The starting design was a 118-residue nanobody (VHH) set against a HIT domain-containing protein from Eutetramitia. Every structure here was predicted, and every verdict on binding was computed from those structures rather than measured.

Target sequence: MSEHHQHGNKPGVSADHLAVNPSDTLFAKFARGELACAKVYEDDDVLCFKDINPQAPVHFLIIPKQVQLGNVHSATENDIQALGKLLYVAGLVAKQENLLDGYRLVINSGIHGQQSINYLHIHMIAGRHMKWPPG

Starting nanobody: QVQLQESGGGLVQAGGSLRLSCAGSGRTSSIAIMAWFRQAPGKEREFVSSILLEDDKTVYRDSVKGRFTIARDNAANAVYLQMNSLKPEDTAVYYCAAVDGPLMRLYWGQGTQVTVSS

Numbering runs sequentially along each chain and follows no antibody scheme. The binder's CDR2 lay along a target loop: S50 rested against target L35 and hydrogen-bonded to the backbone of target A36, L52 covered target A36, C37 and A38, and V59 also met A36. Nearby, framework residue F47 touched target E34.

In CDR1, A32 met target I52 and I33 met target F30. CDR3 placed V99 on target L26, L103 on target P11, M104 against target L26, F27 and I117, and L106 on target K29. This largely nonpolar arrangement was the first reference, the best design so far against which a variant was judged.

## Variant 1: L52W and G101F

The predicted effect of L52W with G101F on affinity was strongly detrimental. Binder L52 had covered target A36 to A38, while G101 had only grazed target I52 and N53. With both aromatics present, the nanobody could not be placed reliably. Crowding was a plausible cause, but either ring could have been responsible.

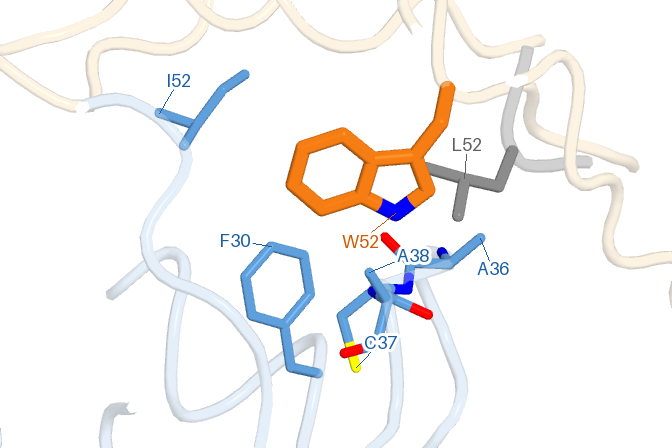
L52W is shown with the old side chain in gray, the new one in orange, and target F30, A36, C37, A38 and I52 in blue. These views use one predicted model apiece and draw its polar contacts as dashes; only those that persist from model to model count as bonds in the text.

## Variant 2: D55G and G101A

With D55G and G101A in place, the binder was predicted to outbind the reference. Binder position 55 had no lasting target contact before or after. A101, however, settled against target I52, which glycine had merely brushed, and binder S50 gained a hydrogen bond to the backbone of target E34.

A methyl group can fill a small gap and restrain a flexible loop, which may explain the gain, although neither substitution was tested alone. Both were carried forward.

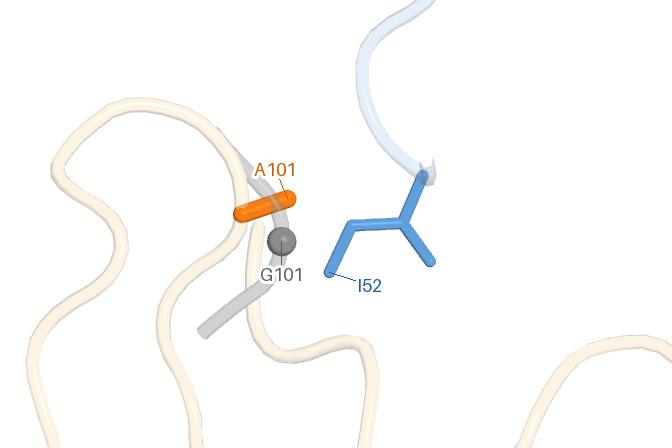
G101A is shown beside target I52.

## Variant 3: S50H and I51V

Next came S50H and I51V, and predicted affinity worsened sharply. Binder S50 had sat against target L35 while hydrogen-bonding to the backbone of E34 and A36; binder I51 had scarcely reached A36. No dependable binding mode emerged. A histidine ring may not fit where serine approached the target backbone so closely, though I51V could have contributed.

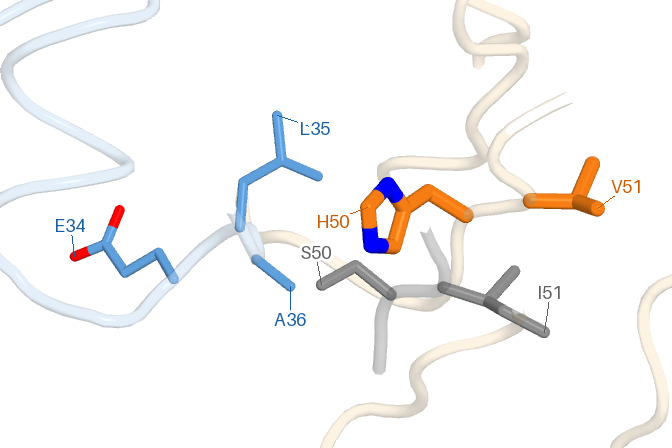
S50H and I51V are shown with target E34, L35 and A36.

## Variant 4: V99D and A101E

For this binder, V99D with A101E greatly hindered predicted binding. V99 had nestled against target L26 and L35, whereas D99 only skimmed L26. E101 exchanged alanine's contact with target I52 for packing and a hydrogen bond with target N53. The nanobody shifted: its M104 left target I52 and met S116, and its S50 lost the bond to target E34.

Stripping water from a carboxylate beside leucines is costly, and the new hydrogen bond apparently did not offset the combined losses.

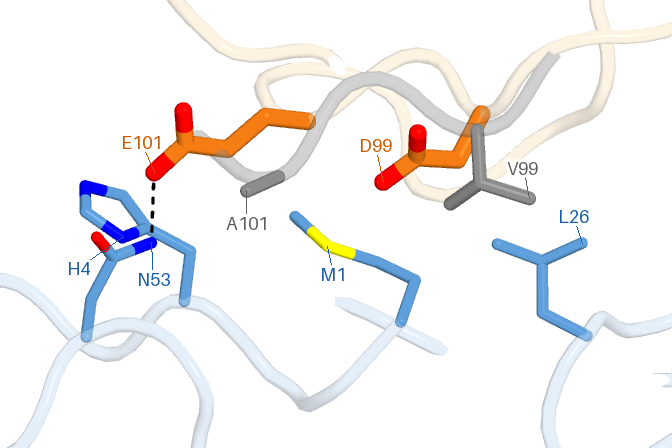
A101E and V99D are shown with target M1, H4, L26 and N53, with the old binder laid onto the new pose.

## Variant 5: A32I

The computed effect of A32I on affinity was severely detrimental. Isoleucine touched target I52 just as alanine had, but binder M104 lost its own contact with that residue. The larger, branched side chain may have disturbed packing shared by CDR1 and CDR3, though the contacts hardly explained so large a drop.

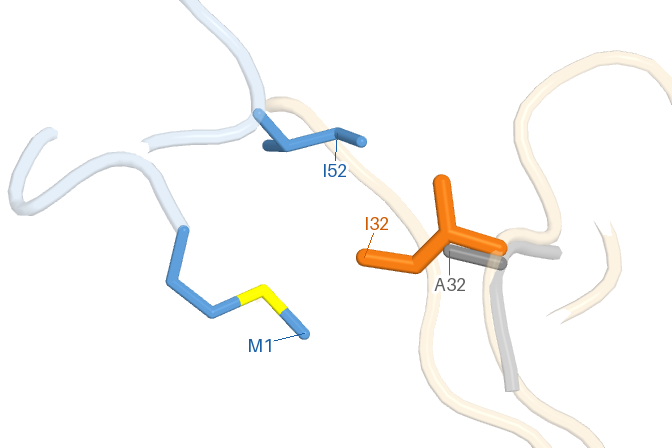
A32I is shown with target M1 and I52.

## Variant 6: L52F and L103A

With L52F and L103A in place, the binder was expected to fall far short of the reference. Binder L52 had reached target A36 and C37, but F52 kept only A36, and A103 gave up leucine's contact with target P11. The nanobody moved, and its S50 lost the hydrogen bond to target A36. The rigid ring may have levered CDR2 off the loop, but this pair could not separate the two effects.

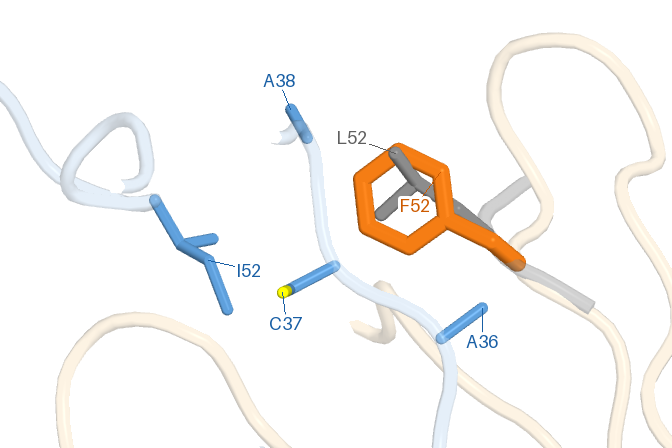
L52F is shown with target A36, C37, A38 and I52.

## Variant 7: S50L

S50L was tried alone, and predicted affinity fell steeply. The model no longer found a convincing placement for the nanobody. Leucine is bulkier than serine and has no hydroxyl to offer the backbone of target E34 and A36. A change at binder position 50 was thus enough to upset the modelled complex, probably through crowding, lost hydrogen bonds or both.

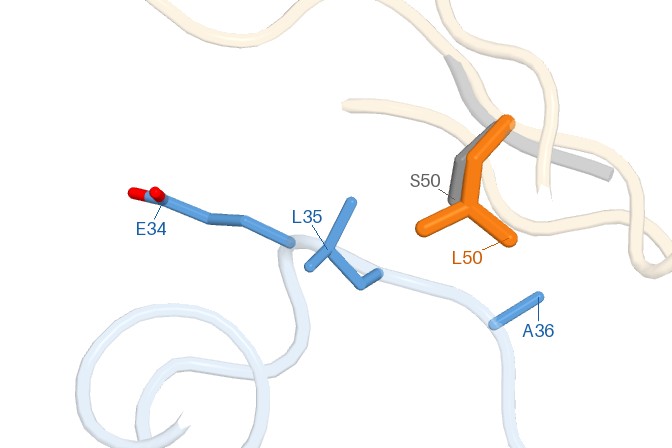
S50L is shown with target E34, L35 and A36, with the variant laid onto the earlier design's pose.

## Variant 8: L103I

For this binder, L103I was predicted to be roughly binding-neutral, and the reference stayed as it was. L103 had touched target P11, while I103 found no consistent partner. That contact therefore seemed dispensable, which cast more suspicion on L52F in variant 6.

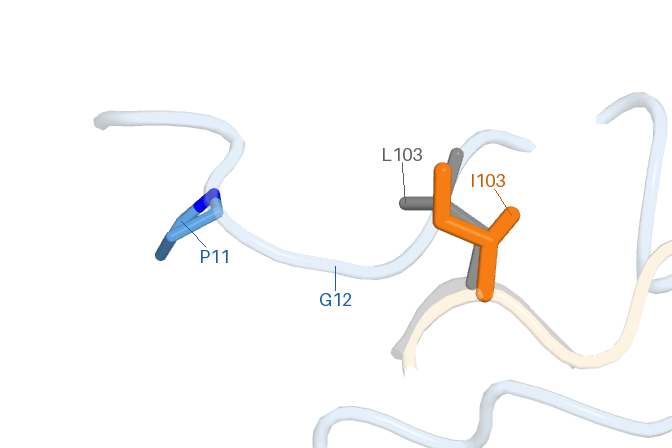
L103I is shown with target P11 and G12.

## Variant 9: S50E and L103I

The expected effect of S50E with L103I on affinity was heavily detrimental. The placement became too uncertain to read contacts from. Since L103I alone had changed little, S50E was the likely cause. Glutamate would put a long, charged side chain where serine had met the backbone of target E34 and A36, and its carboxylate cannot donate a hydrogen bond.

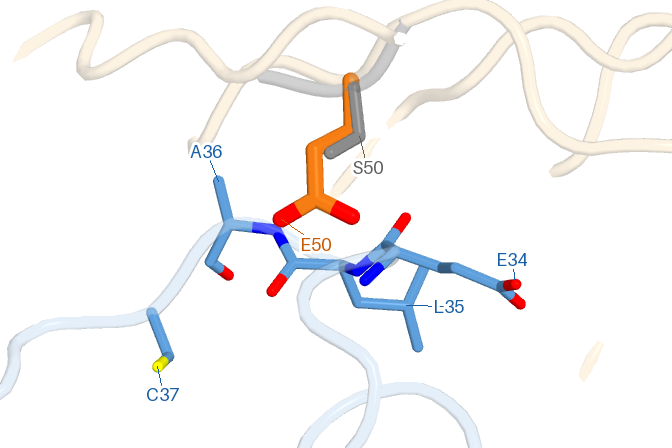
S50E is shown with target E34, L35, A36 and C37, with the variant superimposed on the earlier design's pose.

## Variant 10: L52F and K57F

With L52F and K57F in place, the binder was predicted to underperform the reference by a wide margin. Binder L52 had lain on target A36 and C37, with K57 also against C37, and the variant yielded no trustworthy complex. Every aromatic tried at binder position 52 had now accompanied a large loss. That suggested limited room, although each had come with a second substitution.

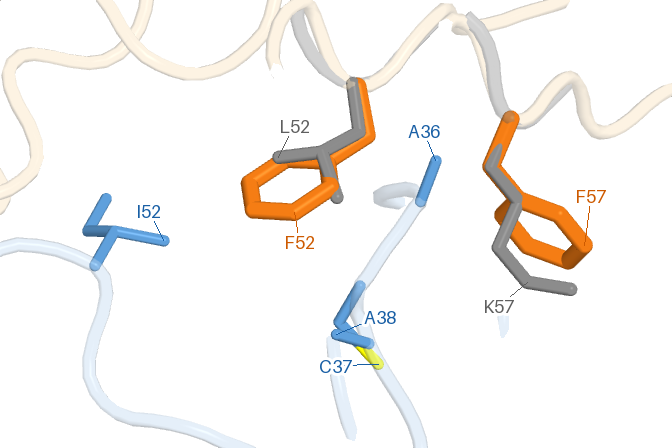
L52F and K57F are shown with target A36, C37, A38 and I52, with the variant laid onto the earlier design's pose.

## Variant 11: S50N and V59M

S50N and V59M were introduced together, and computed affinity was far worse. N50 lay against target L35 and A36 and kept the backbone hydrogen bond to A36, but not the one to E34. M59 extended valine's reach from target A36 to G33 and L35 as well. The nanobody repositioned, bringing its F37 and F47 onto target L35 and pulling its L106 off target K29.

The added contacts may have reflected a displaced binder accommodating larger side chains. New contacts need not mean a better fit.

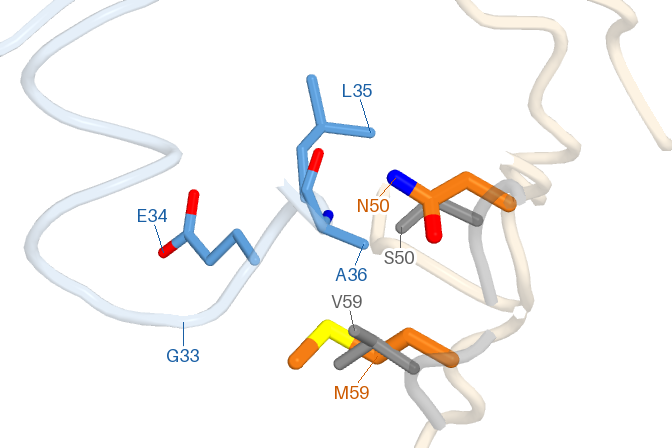
S50N and V59M are shown with target G33, E34, L35 and A36.

## Variant 12: I33Y and K57M

For this binder, I33Y with K57M severely hindered modelled binding. Binder I33 had fitted against target F30 and L35, and K57 against target C37. Afterwards, no orientation could be assigned with confidence. Tyrosine's size and polar tip may have suited that nonpolar patch poorly, but K57M could not be cleared of blame.

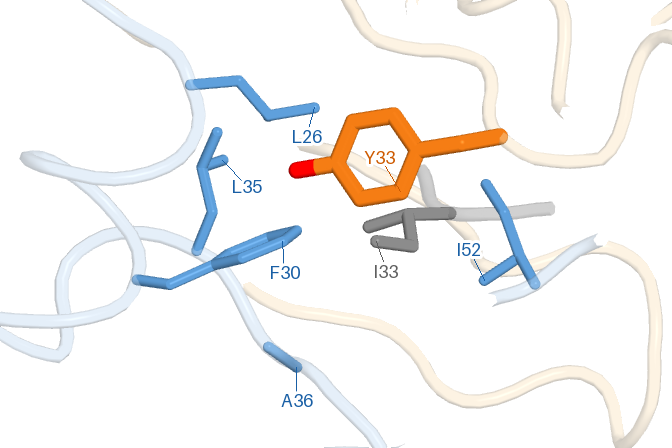
I33Y is shown with target L26, F30, L35, A36 and I52.

## Variant 13: M34F and R105E

The predicted effect of M34F with R105E on affinity was beneficial. Binder R105 had touched target G8 and hydrogen-bonded to its backbone. E105 instead lay against target H17 and hydrogen-bonded to it, a natural pairing because a carboxylate readily accepts a bond from histidine.

Binder position 34 made no persistent target contact in either form. It usually points into the nanobody core, so phenylalanine might have helped by supporting CDR1. The credit could not be divided, and both substitutions entered the reference.

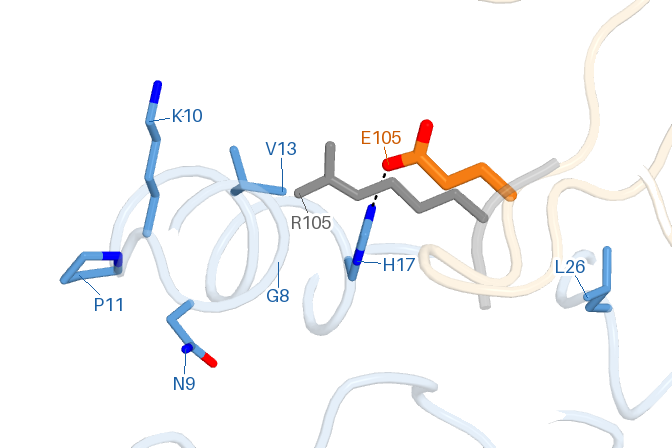
R105E is shown with target G8, N9, K10, P11, V13, H17 and L26.

## Variant 14: V99Y

With V99Y in place, the binder was expected to underperform the reference. Y99 kept valine's contact with target L26 but traded target L35 for I52, while binder M104 lost both L26 and I52. The ring seemed to take surface that its neighbour had already covered, recalling the loss of an M104 contact with A32I.

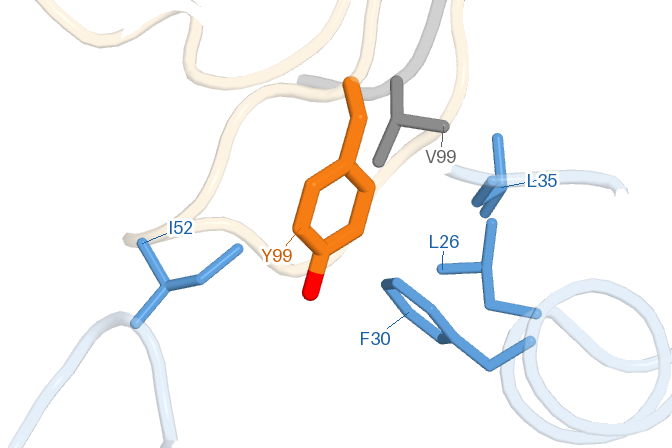
V99Y is shown with target L26, F30, L35 and I52.

## Variant 15: S50H and P102Q

S50H returned alongside P102Q, and predicted affinity dropped drastically. Binder P102 had made only glancing contact with target N53, whereas S50 had held the backbone of target E34 and A36. As with the earlier histidine variant, the docking was unreliable. The repeat pointed to binder position 50, although losing proline's rigidity could also have mattered.

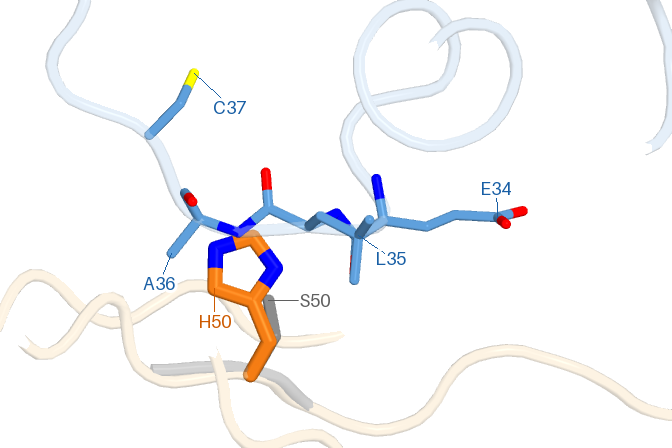
S50H is shown with target E34, L35, A36 and C37, with the variant overlaid on the earlier design's pose.

## Variant 16: K57I

For this binder, K57I helped predicted binding. In the reference, K57 only brushed target A36, C37 and A38, whereas I57 sat against A38. A compact nonpolar side chain probably matched that alanine better than a flexible, charged lysine did. Made alone, this substitution could be credited with the gain, and it was kept.

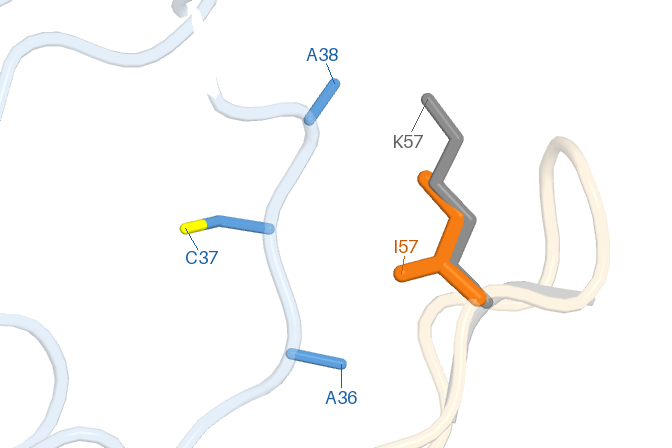
K57I is shown with target A36, C37 and A38.

## The resulting design

Variant 16 was the best overall. It carried M34F, D55G, K57I, G101A and R105E, and was predicted to bind far better than the starting design, with a confidently modelled interface.

Final nanobody: QVQLQESGGGLVQAGGSLRLSCAGSGRTSSIAIFAWFRQAPGKEREFVSSILLEGDITVYRDSVKGRFTIARDNAANAVYLQMNSLKPEDTAVYYCAAVDAPLMELYWGQGTQVTVSS

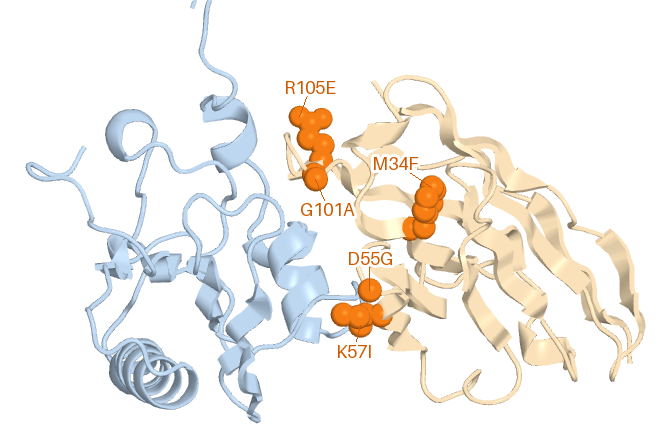
The whole final complex is shown with the target in pale blue, the binder in pale orange, and side chains that differ from the start as orange spheres.

## What the target favored

The predictions favored a close fit of CDR2 to the target loop from E34 to A38. Binder position 50 called for a small hydrogen-bonding side chain: serine engaged the loop's backbone, and every variant with histidine, leucine, glutamate or asparagine there fared far worse. Around it, aliphatic L52, I57 and V59 covered the small residues of the loop.

On the nonpolar surface formed by target L26, F30, L35 and I52, the predictions favored binder A32, I33, V99, M104 and L106, flanked by framework F37 and F47 on target K29 and E34. Alanine suited binder position 101, whose backbone ultimately hydrogen-bonded to target N53. The case for binder E105 was less certain, since it arrived with M34F and its bond to target H17 was not among the final contacts. Binder position 103 accepted leucine or isoleucine.

The predictions argued against enlarging binder positions 32 and 50 or placing tyrosine at 99. On the weaker evidence of paired substitutions, they also disfavored aromatics at 33, 52 and 101 and negative charges at 99 and 101. Overall, they favored a serine against the target backbone, surrounded by nonpolar side chains just large enough to fill the space.